Interviewer: The target is a viral cathepsin from Papilionoidea.

Target sequence: MATSASELKRPFYDVNDAEALFEKFVKDFNKSYKDDADREKHYQAFIKSLHTINELNSRGGSATYGINQFADYTEDEHICCCMNKRSKC

Starting binder: GSFLDYIAEIIDKYAKILKEKPTFDPDDPEIIKLMEELSKELLKLDEVDGVGYSLNSDNTISIAIRLKSGGNIPIIIEPPN

The two are predicted to dock like this:
Amino acid sequence: MATSASELKRPFYDVNDAEALFEKFVKDFNKSYKDDADREKHYQAFIKSLHTINELNSRGGSATYGINQFADYTEDEHICCCMNKRSKC
Amino acid sequence: GSFLDYIAEIIDKYAKILKEKPTFDPDDPEIIKLMEELSKELLKLDEVDGVGYSLNSDNTISIAIRLKSGGNIPIIIEPPN
């Protein structure tokens, strides 16, 4: 269950709004995709990230899960430890 | 507990420490050390395939945890104010 409205630091993303959230995400992070198929693949990864964010925020704790520049990363895109310092990699 | 609970526990531990800093200066060796330690702990988990982070210009930290199941976990750490 998402946190109450009085604790709005942790977002809840209604997946029925996923298309609008993705359009904002693309603009906010200046995303570029090779073609429509690539865009759709990243959109589906983004939706999966929304579900995971909502699940983790519902478990409680002090951490905030939310959309960031990595939210659309697909299984073909490695998040490697070489990015661990200043966004290198 | 679930694998996600263990990830959340690790993230909470380091988030609390990081939030004691007023800013997240990318040249601050203490912040870099904390992020490296966080990455090492997460990478010990069998389900974790990768960890990345960015010290953003808006004074936040973005983290991503890649899961072998094909998803990823995006995380935002904000300073105390």
């Amino acid at each position: 269950m998402a946190t109450s409205a009085s604790e709005l630091k942790r977002p809840f993303y209604d997946v029925n709004d996923a298309e609008a959230l993705f359009e904002k995400f693309v603009k906010d992070f200046n995303k570029s995709y090779k073609d429509d198929a690539d865009r759709e693949k990243h959109y589906q990864a983004f939706i999966k990230s929304l579900h995971t964010i909502n699940e983790l925020n519902s478990r409680g704790g002090s951490a905030t899960y939310g959309i960031n520049q990595f939210a659309d990363y697909t299984e073909d895109e490695h998040i490697c430890c070489c990015m661990n310092k200043r966004s290198k990699c | 507990g679930s694998f996600l609970d263990y990830i959340a526990e690790i993230i909470d531990k380091y988030a609390k420490i990081l939030k004691e800093k007023p800013t997240f200066d990318p040249d601050d060796p203490e912040i870099i050390k904390l992020m490296e330690e966080l990455s090492k702990e997460l990478l010990k988990l069998d389900e974790v395939d990768g960890v990345g982070y960015s010290l953003n210009s808006d004074n936040t930290i973005s983290i991503a945890i890649r899961l072998k199941s094909g998803g990823n976990i995006p995380i935002i750490i904000e300073p105390p104010n």

Designer: All structures and effects on binding here are computed by a model rather than measured.

Interviewer: The first trial is L43F with N72R. Binder L43 grazes target C81, while loop residue N72 hydrogen-bonds to target S49 and the Y73 backbone.

Designer: The pair is predicted to weaken binding, so the starting design remains the incumbent. Binder F43 finds no lasting partner, and R72 only brushes target T52. Losing the asparagine's bonds may be the cost.

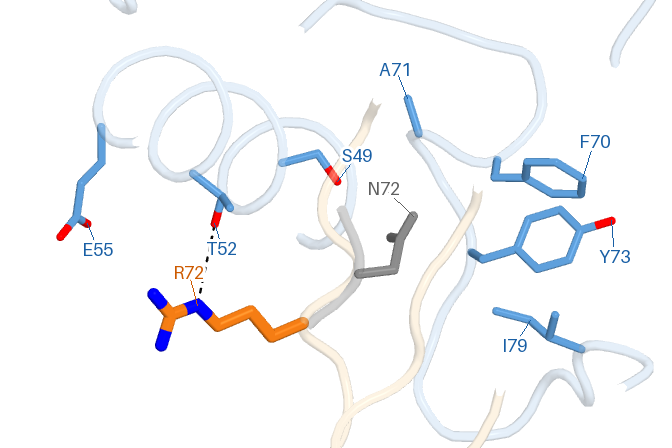
N72R near target S49, T52 and Y73, with the old side chain gray, the new one orange and target residues blue. Throughout, dashed lines are the polar contacts of just the one model drawn; only those that persist from model to model count as bonds in the text.

Interviewer: What about I32L with I76W? Binder I32 skims target K85, and I76, in the third strand, rests on target G66 and pairs backbones with T64.

Designer: The calculation disfavors them. Both add contacts, binder L32 with target R86 and W76 with target I67 and N68, but binder N56 loses its bond to target Q69. The contacts offer no clear explanation.

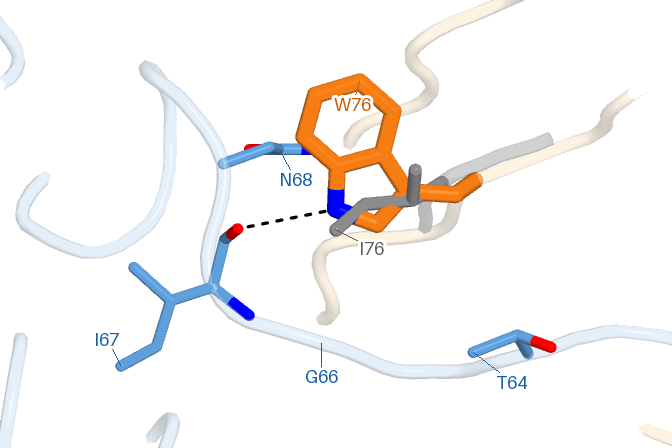
I76W with target T64, G66, I67 and N68.

Interviewer: And Y53S with G70W? Binder Y53 leans on target N84; loop residue G70 lightly meets target K48 and E75.

Designer: Predicted binding weakens. Binder W70 reaches target T52, but S53 only skims target C82 and M83, and several contacts elsewhere disappear. Either losing the ring or stiffening a glycine loop could be responsible.

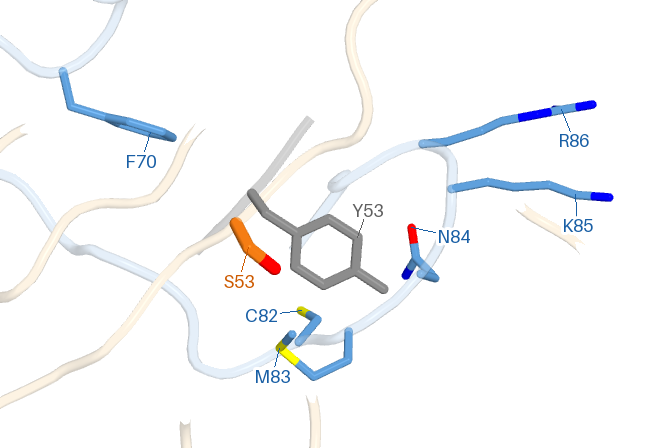
Y53S with target C82, M83 and N84.

Interviewer: Next come S62V and G71W. Binder S62, in the second strand, lies against target N68 and F70 and hydrogen-bonds to Q69. Binder G71 grazes target K48.

Designer: These are strongly disfavored by the calculation. The binder moves, with W71 against target K48 and V62 retaining only target N68. Valine has no hydroxyl for Q69, which may matter, as may the added bulk in the loop.

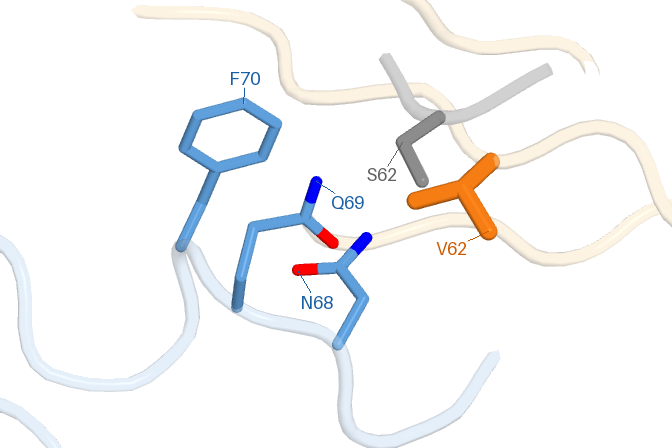
S62V with target N68, Q69 and F70.

Interviewer: Suppose those binder contacts with target N84 and Q69 are changed through Y53F and S62T instead?

Designer: Predicted binding is about the same, and the incumbent stays. Binder F53 meets target C81 and pairs backbones with C82. Binder T62 keeps the bond to target Q69. Threonine is branched like valine, so this hints that the hydroxyl is what counts.

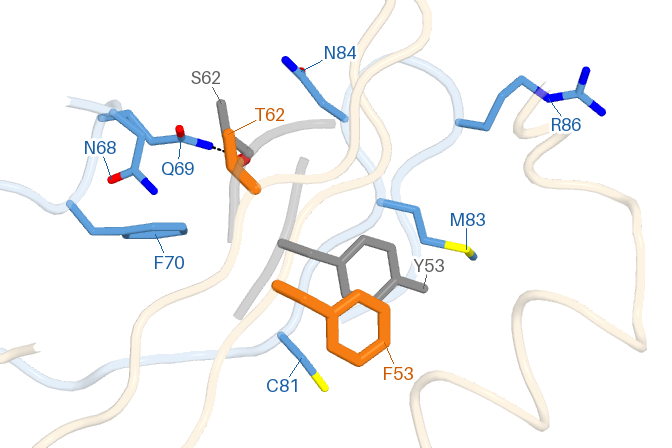
Y53F and S62T with target Q69, C81 and N84.

Interviewer: How about L4I with P26Y? Binder L4, in the first helix, sits against target E55 and L56; P26 has no regular partner.

Designer: The calculation is indifferent. Binder I4 still covers target L56, and Y26 merely brushes target K85. A similar hydrophobic side chain seems sufficient at position 4.

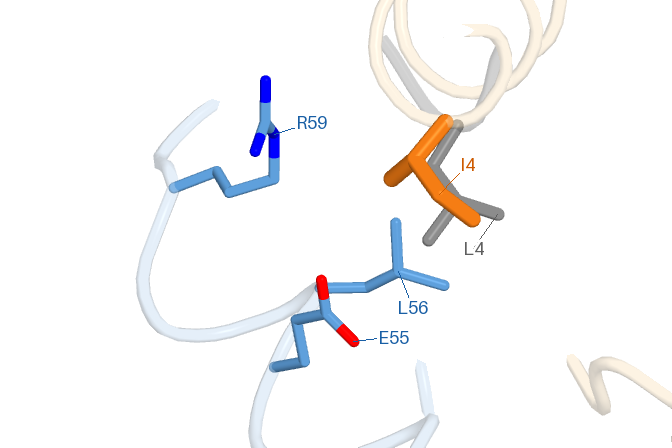
L4I with target E55, L56 and R59.

Interviewer: Then D5L with Y53W? Binder D5 forms a salt bridge with target R59, and Y53 contacts target N84.

Designer: Little change in binding is predicted. Binder L5 lies along target R59, while W53 grazes target C81 and M83. Neither original contact looks essential.

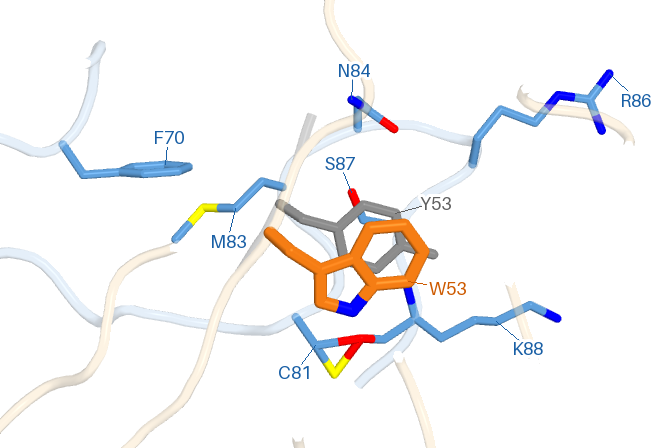
Y53W with target C81, M83 and N84.

Interviewer: Take S39D with I76V. Binder S39 holds nothing on the target, whereas I76 engages target T64 and G66.

Designer: This trial is predicted to weaken binding. Binder D39 just reaches target C81, and V76 loses the backbone bond to target T64. The smaller side chain may seat the strand less securely.

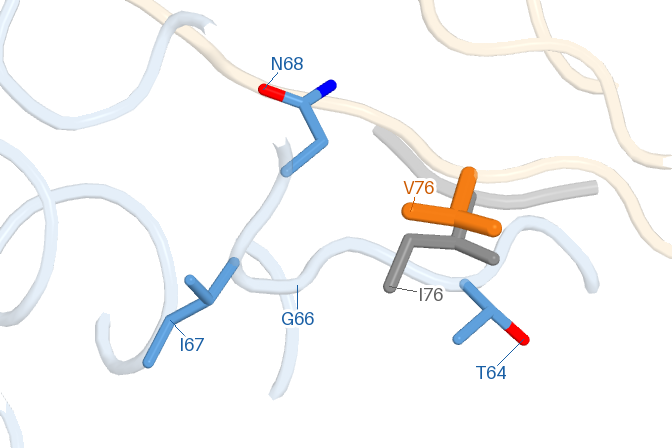
I76V with target T64, G66, I67 and N68.

Interviewer: What of D5E and E36D? Binder D5 pairs with target R59, and E36, in the second helix, lacks a consistent partner.

Designer: They are neither favored nor disfavored. Neither new residue keeps hold of the target, which again suggests the salt bridge is dispensable.

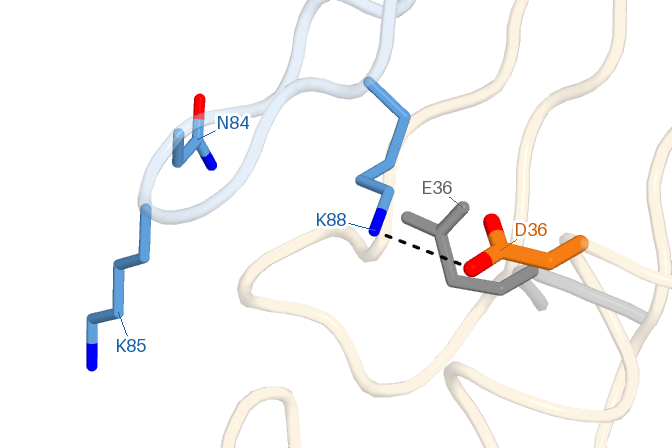
E36D near target N84, K85 and K88.

Interviewer: Now D12L with K16M. In the first helix, binder D12 touches target G61 and hydrogen-bonds to S62 and A63. Binder K16 skims target S62.

Designer: The calculation disfavors this pair. Binder L12 only grazes target G61, and M16 makes no lasting contact. A carboxylate can accept hydrogen bonds from this target loop and leucine cannot, which probably contributes.

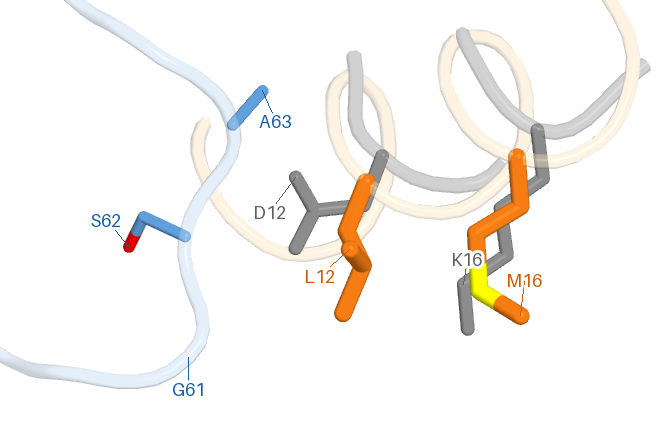
D12L and K16M with target G61, S62 and A63.

Interviewer: And E36Q with S39A, where neither binder residue is engaged?

Designer: Predicted binding is essentially unchanged. Both replacements stay unengaged too, so the starting design is still the incumbent.

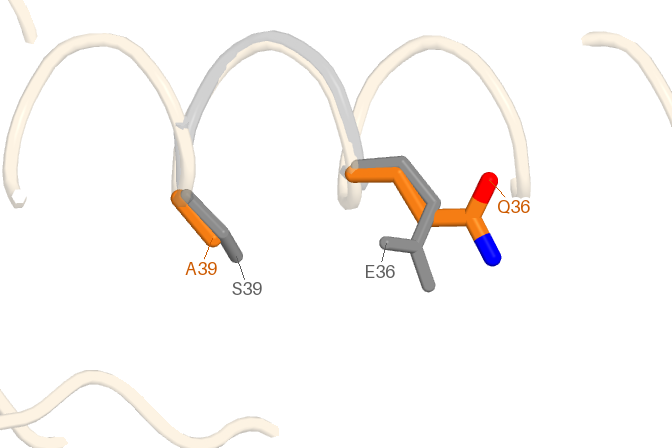
E36Q and S39A, with the old binder overlaid on the new pose and no target residue near enough to draw.

Interviewer: Consider G1S with R66F. Binder G1 is free of the target. Binder R66, in the second strand, hydrogen-bonds to the backbone of target T74 and E77 and touches I79.

Designer: Together they are predicted to strengthen binding, and both enter the new incumbent. The binder resettles, with F66 against target Y73, H78 and C81. Since binder S1 stays unengaged, the likelier cause is a ring suiting these aromatic neighbors better than a flexible, charged chain.

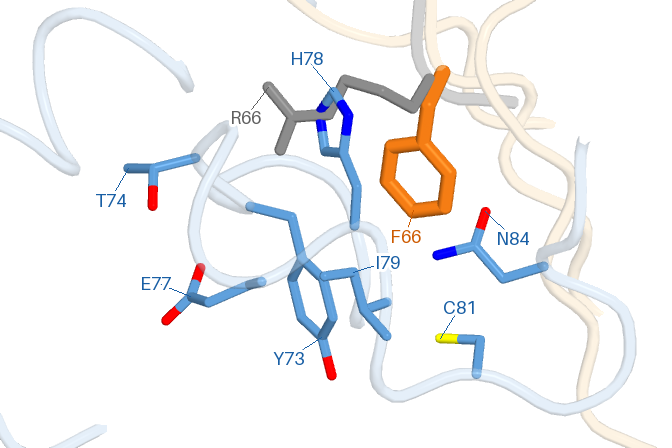
R66F with target Y73, T74, E77, H78 and C81.

Interviewer: From there, what about F66Q with I76T? Binder F66 has those new partners, and I76 still holds target T64 and G66.

Designer: Binding is predicted to weaken sharply. The binder shifts, and Q66 contacts target E77 and I79, much as arginine does. Binder T76 loses the backbone bond to target T64. Giving up the aromatic contacts and loosening the strand could both hurt.

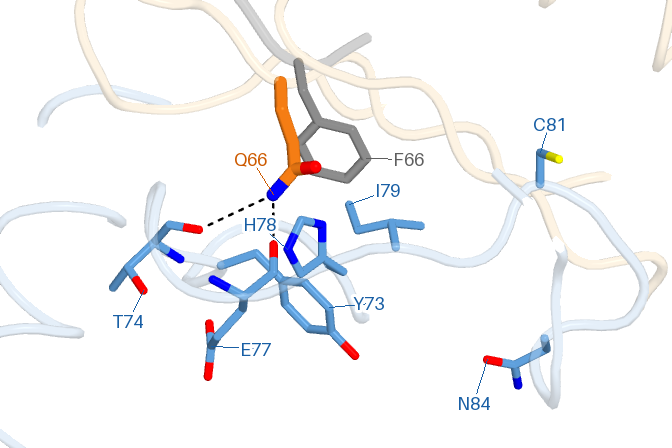
F66Q with target Y73, E77, H78 and I79.

Interviewer: Next, L4Q and N72Y. Binder L4 meets target E55 and L56, and N72 now bonds to the target F70 backbone.

Designer: The calculation heavily disfavors them. Binder Q4 adds a bond to target R59, and Y72 reaches target Y73 and E77. But the binder repositions, and its F66 loses target Y73. The tyrosine may compete for that surface, while glutamine is a polar match for hydrophobic target L56.

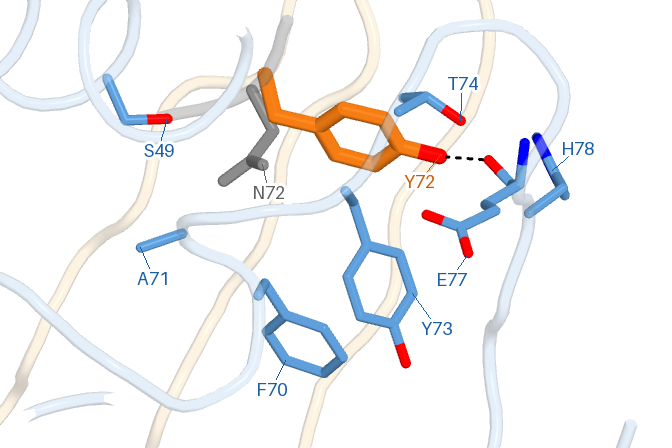
N72Y with target F70, Y73 and E77.

Interviewer: How do S62F and A64K fare? Binder S62 bonds to target Q69, and its strand neighbor A64 touches target F70.

Designer: A large loss of binding is predicted. In an altered pose, binder F62 meets target F29, N68 and Q69 without the hydrogen bond. Binder K64 reaches target F70 and Y73, while F66 loses Y73. The missing hydroxyl and a charge beside aromatic rings are both plausible causes.

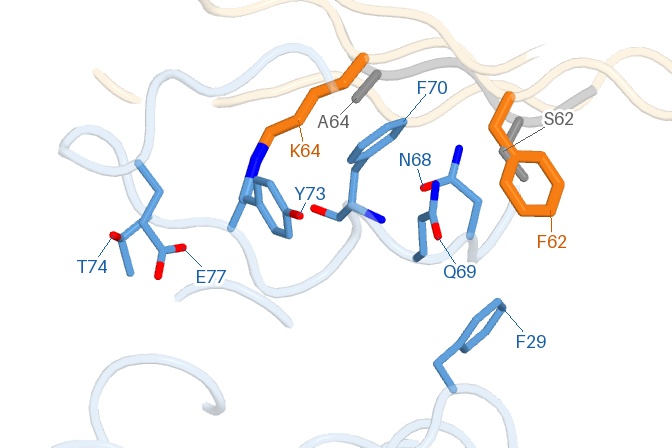
S62F and A64K with target F29, Q69, F70 and Y73.

Interviewer: And I63T with A64L? Binder I63 bonds through its backbone to target N68, and A64 rests on target F70.

Designer: They are disfavored by the calculation. Binder T63 keeps its bond, and L64 spans target F70 and Y73, but binder F66 again loses Y73. Leucine may fit poorly, or threonine may support the binder's fold less well.

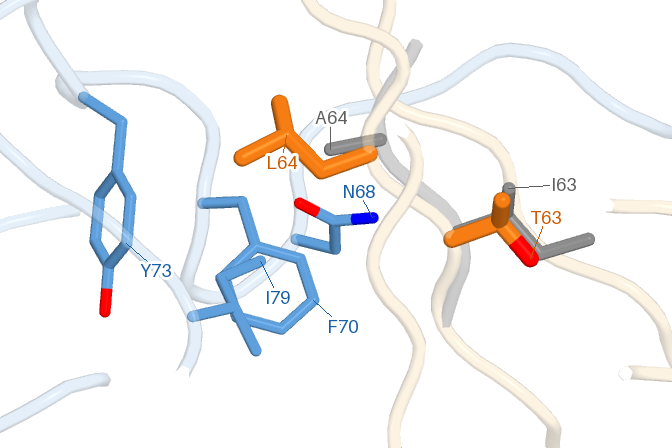
A64L and I63T with target N68, F70 and Y73.

Interviewer: What about E36D with I73M? Binder E36 is unengaged, while I73, in the third strand, nestles against target T52, L56 and Y65.

Designer: Predicted binding weakens greatly. Binder D36 remains unengaged, and M73 keeps target T52 and L56 but loses Y65. The earlier trial with E36D is neutral, which points to methionine, perhaps because it lacks isoleucine's branched shape.

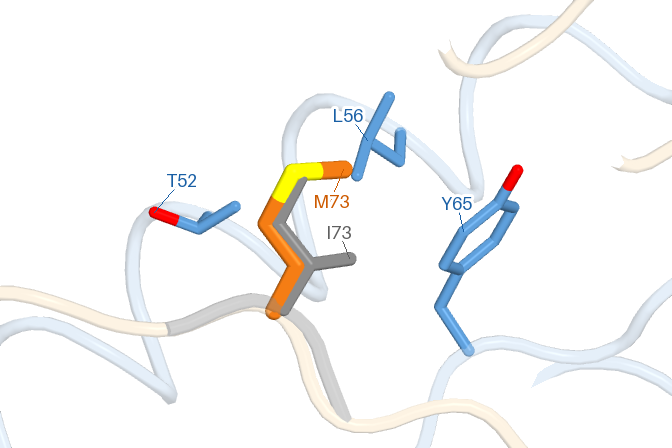
I73M with target T52, L56 and Y65.

Interviewer: Then L4I with I73P, at two binder positions that both touch target L56?

Designer: The calculation disfavors this by a wide margin. Binder I4 meets target E55, L56 and R59, but P73 retains only target T52. With L4I tolerated earlier, proline is the likely cause: it fills less of the hydrophobic patch and can distort a strand.

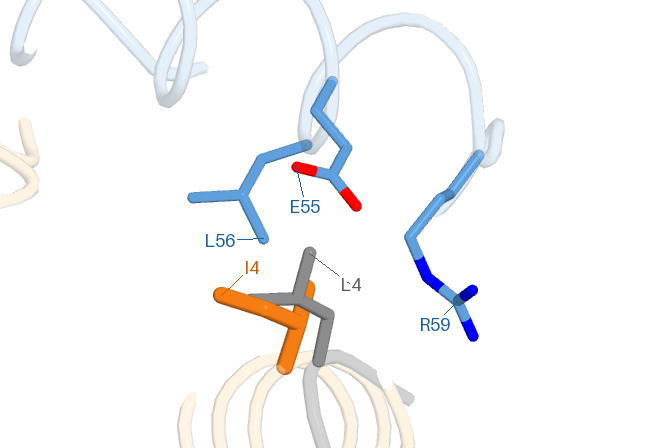
L4I with target E55, L56 and R59.

Interviewer: Take G52M with A64F. Binder G52, in the first strand, skims target F70, C81 and C82, and A64 touches F70.

Designer: This pair is predicted to strengthen binding and becomes the incumbent. Both new side chains lie against target F70 and Y73, and binder M52 also reaches target S87. They probably cover that aromatic surface more fully. Lysine and leucine at position 64 reach the same rings in disfavored trials, so shape or the partner replacement may matter, and neither change earns the credit alone.

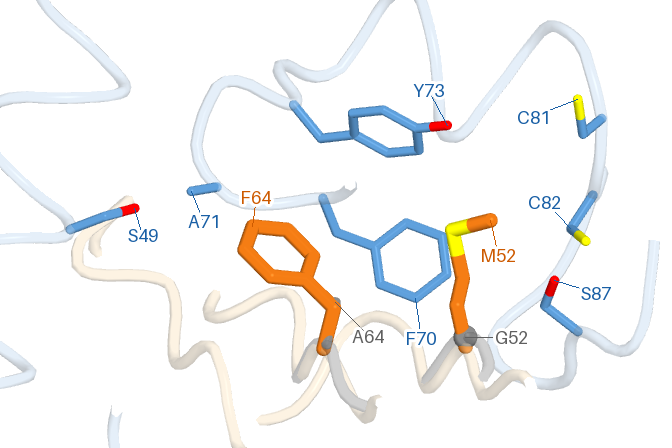
G52M and A64F with target F70, Y73 and S87.

Interviewer: Which design is best overall?

Designer: That one, carrying G1S, G52M, A64F and R66F. It is predicted to bind far more strongly than the start, with a confidently modelled interface.

Its sequence: SSFLDYIAEIIDKYAKILKEKPTFDPDDPEIIKLMEELSKELLKLDEVDGVMYSLNSDNTISIFIFLKSGGNIPIIIEPPN

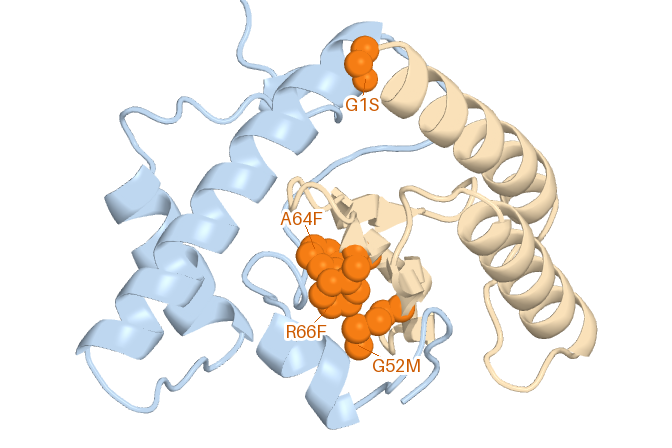
The final complex, with the target pale blue, the binder pale orange and side chains that differ from the start as orange spheres.

Interviewer: What does this target want from a binder?

Designer: The predictions favor hydrophobic cover for target F70, Y73 and H78, supplied by methionine at binder position 52 and phenylalanine at 64 and 66. They favor isoleucine at binder 73, against target T52, L56 and Y65, and backbone bonds from binder 63 and 74 to 76 to the target loop running from T64 to N68.

The preferred polar contacts are a small hydroxyl side chain at binder 62 for target Q69, and aspartate at binder 12 for target S62 and A63. Binder position 4 accepts leucine or isoleucine, while 5 and 36 look tolerant.

Because replacements come in pairs, the cautions are inferences. The predictions argue against replacing binder I73 or I76, making positions 64 or 66 polar, and putting bulky residues in the binder loop from 70 to 72. Added contacts are not enough, especially when existing ones are displaced.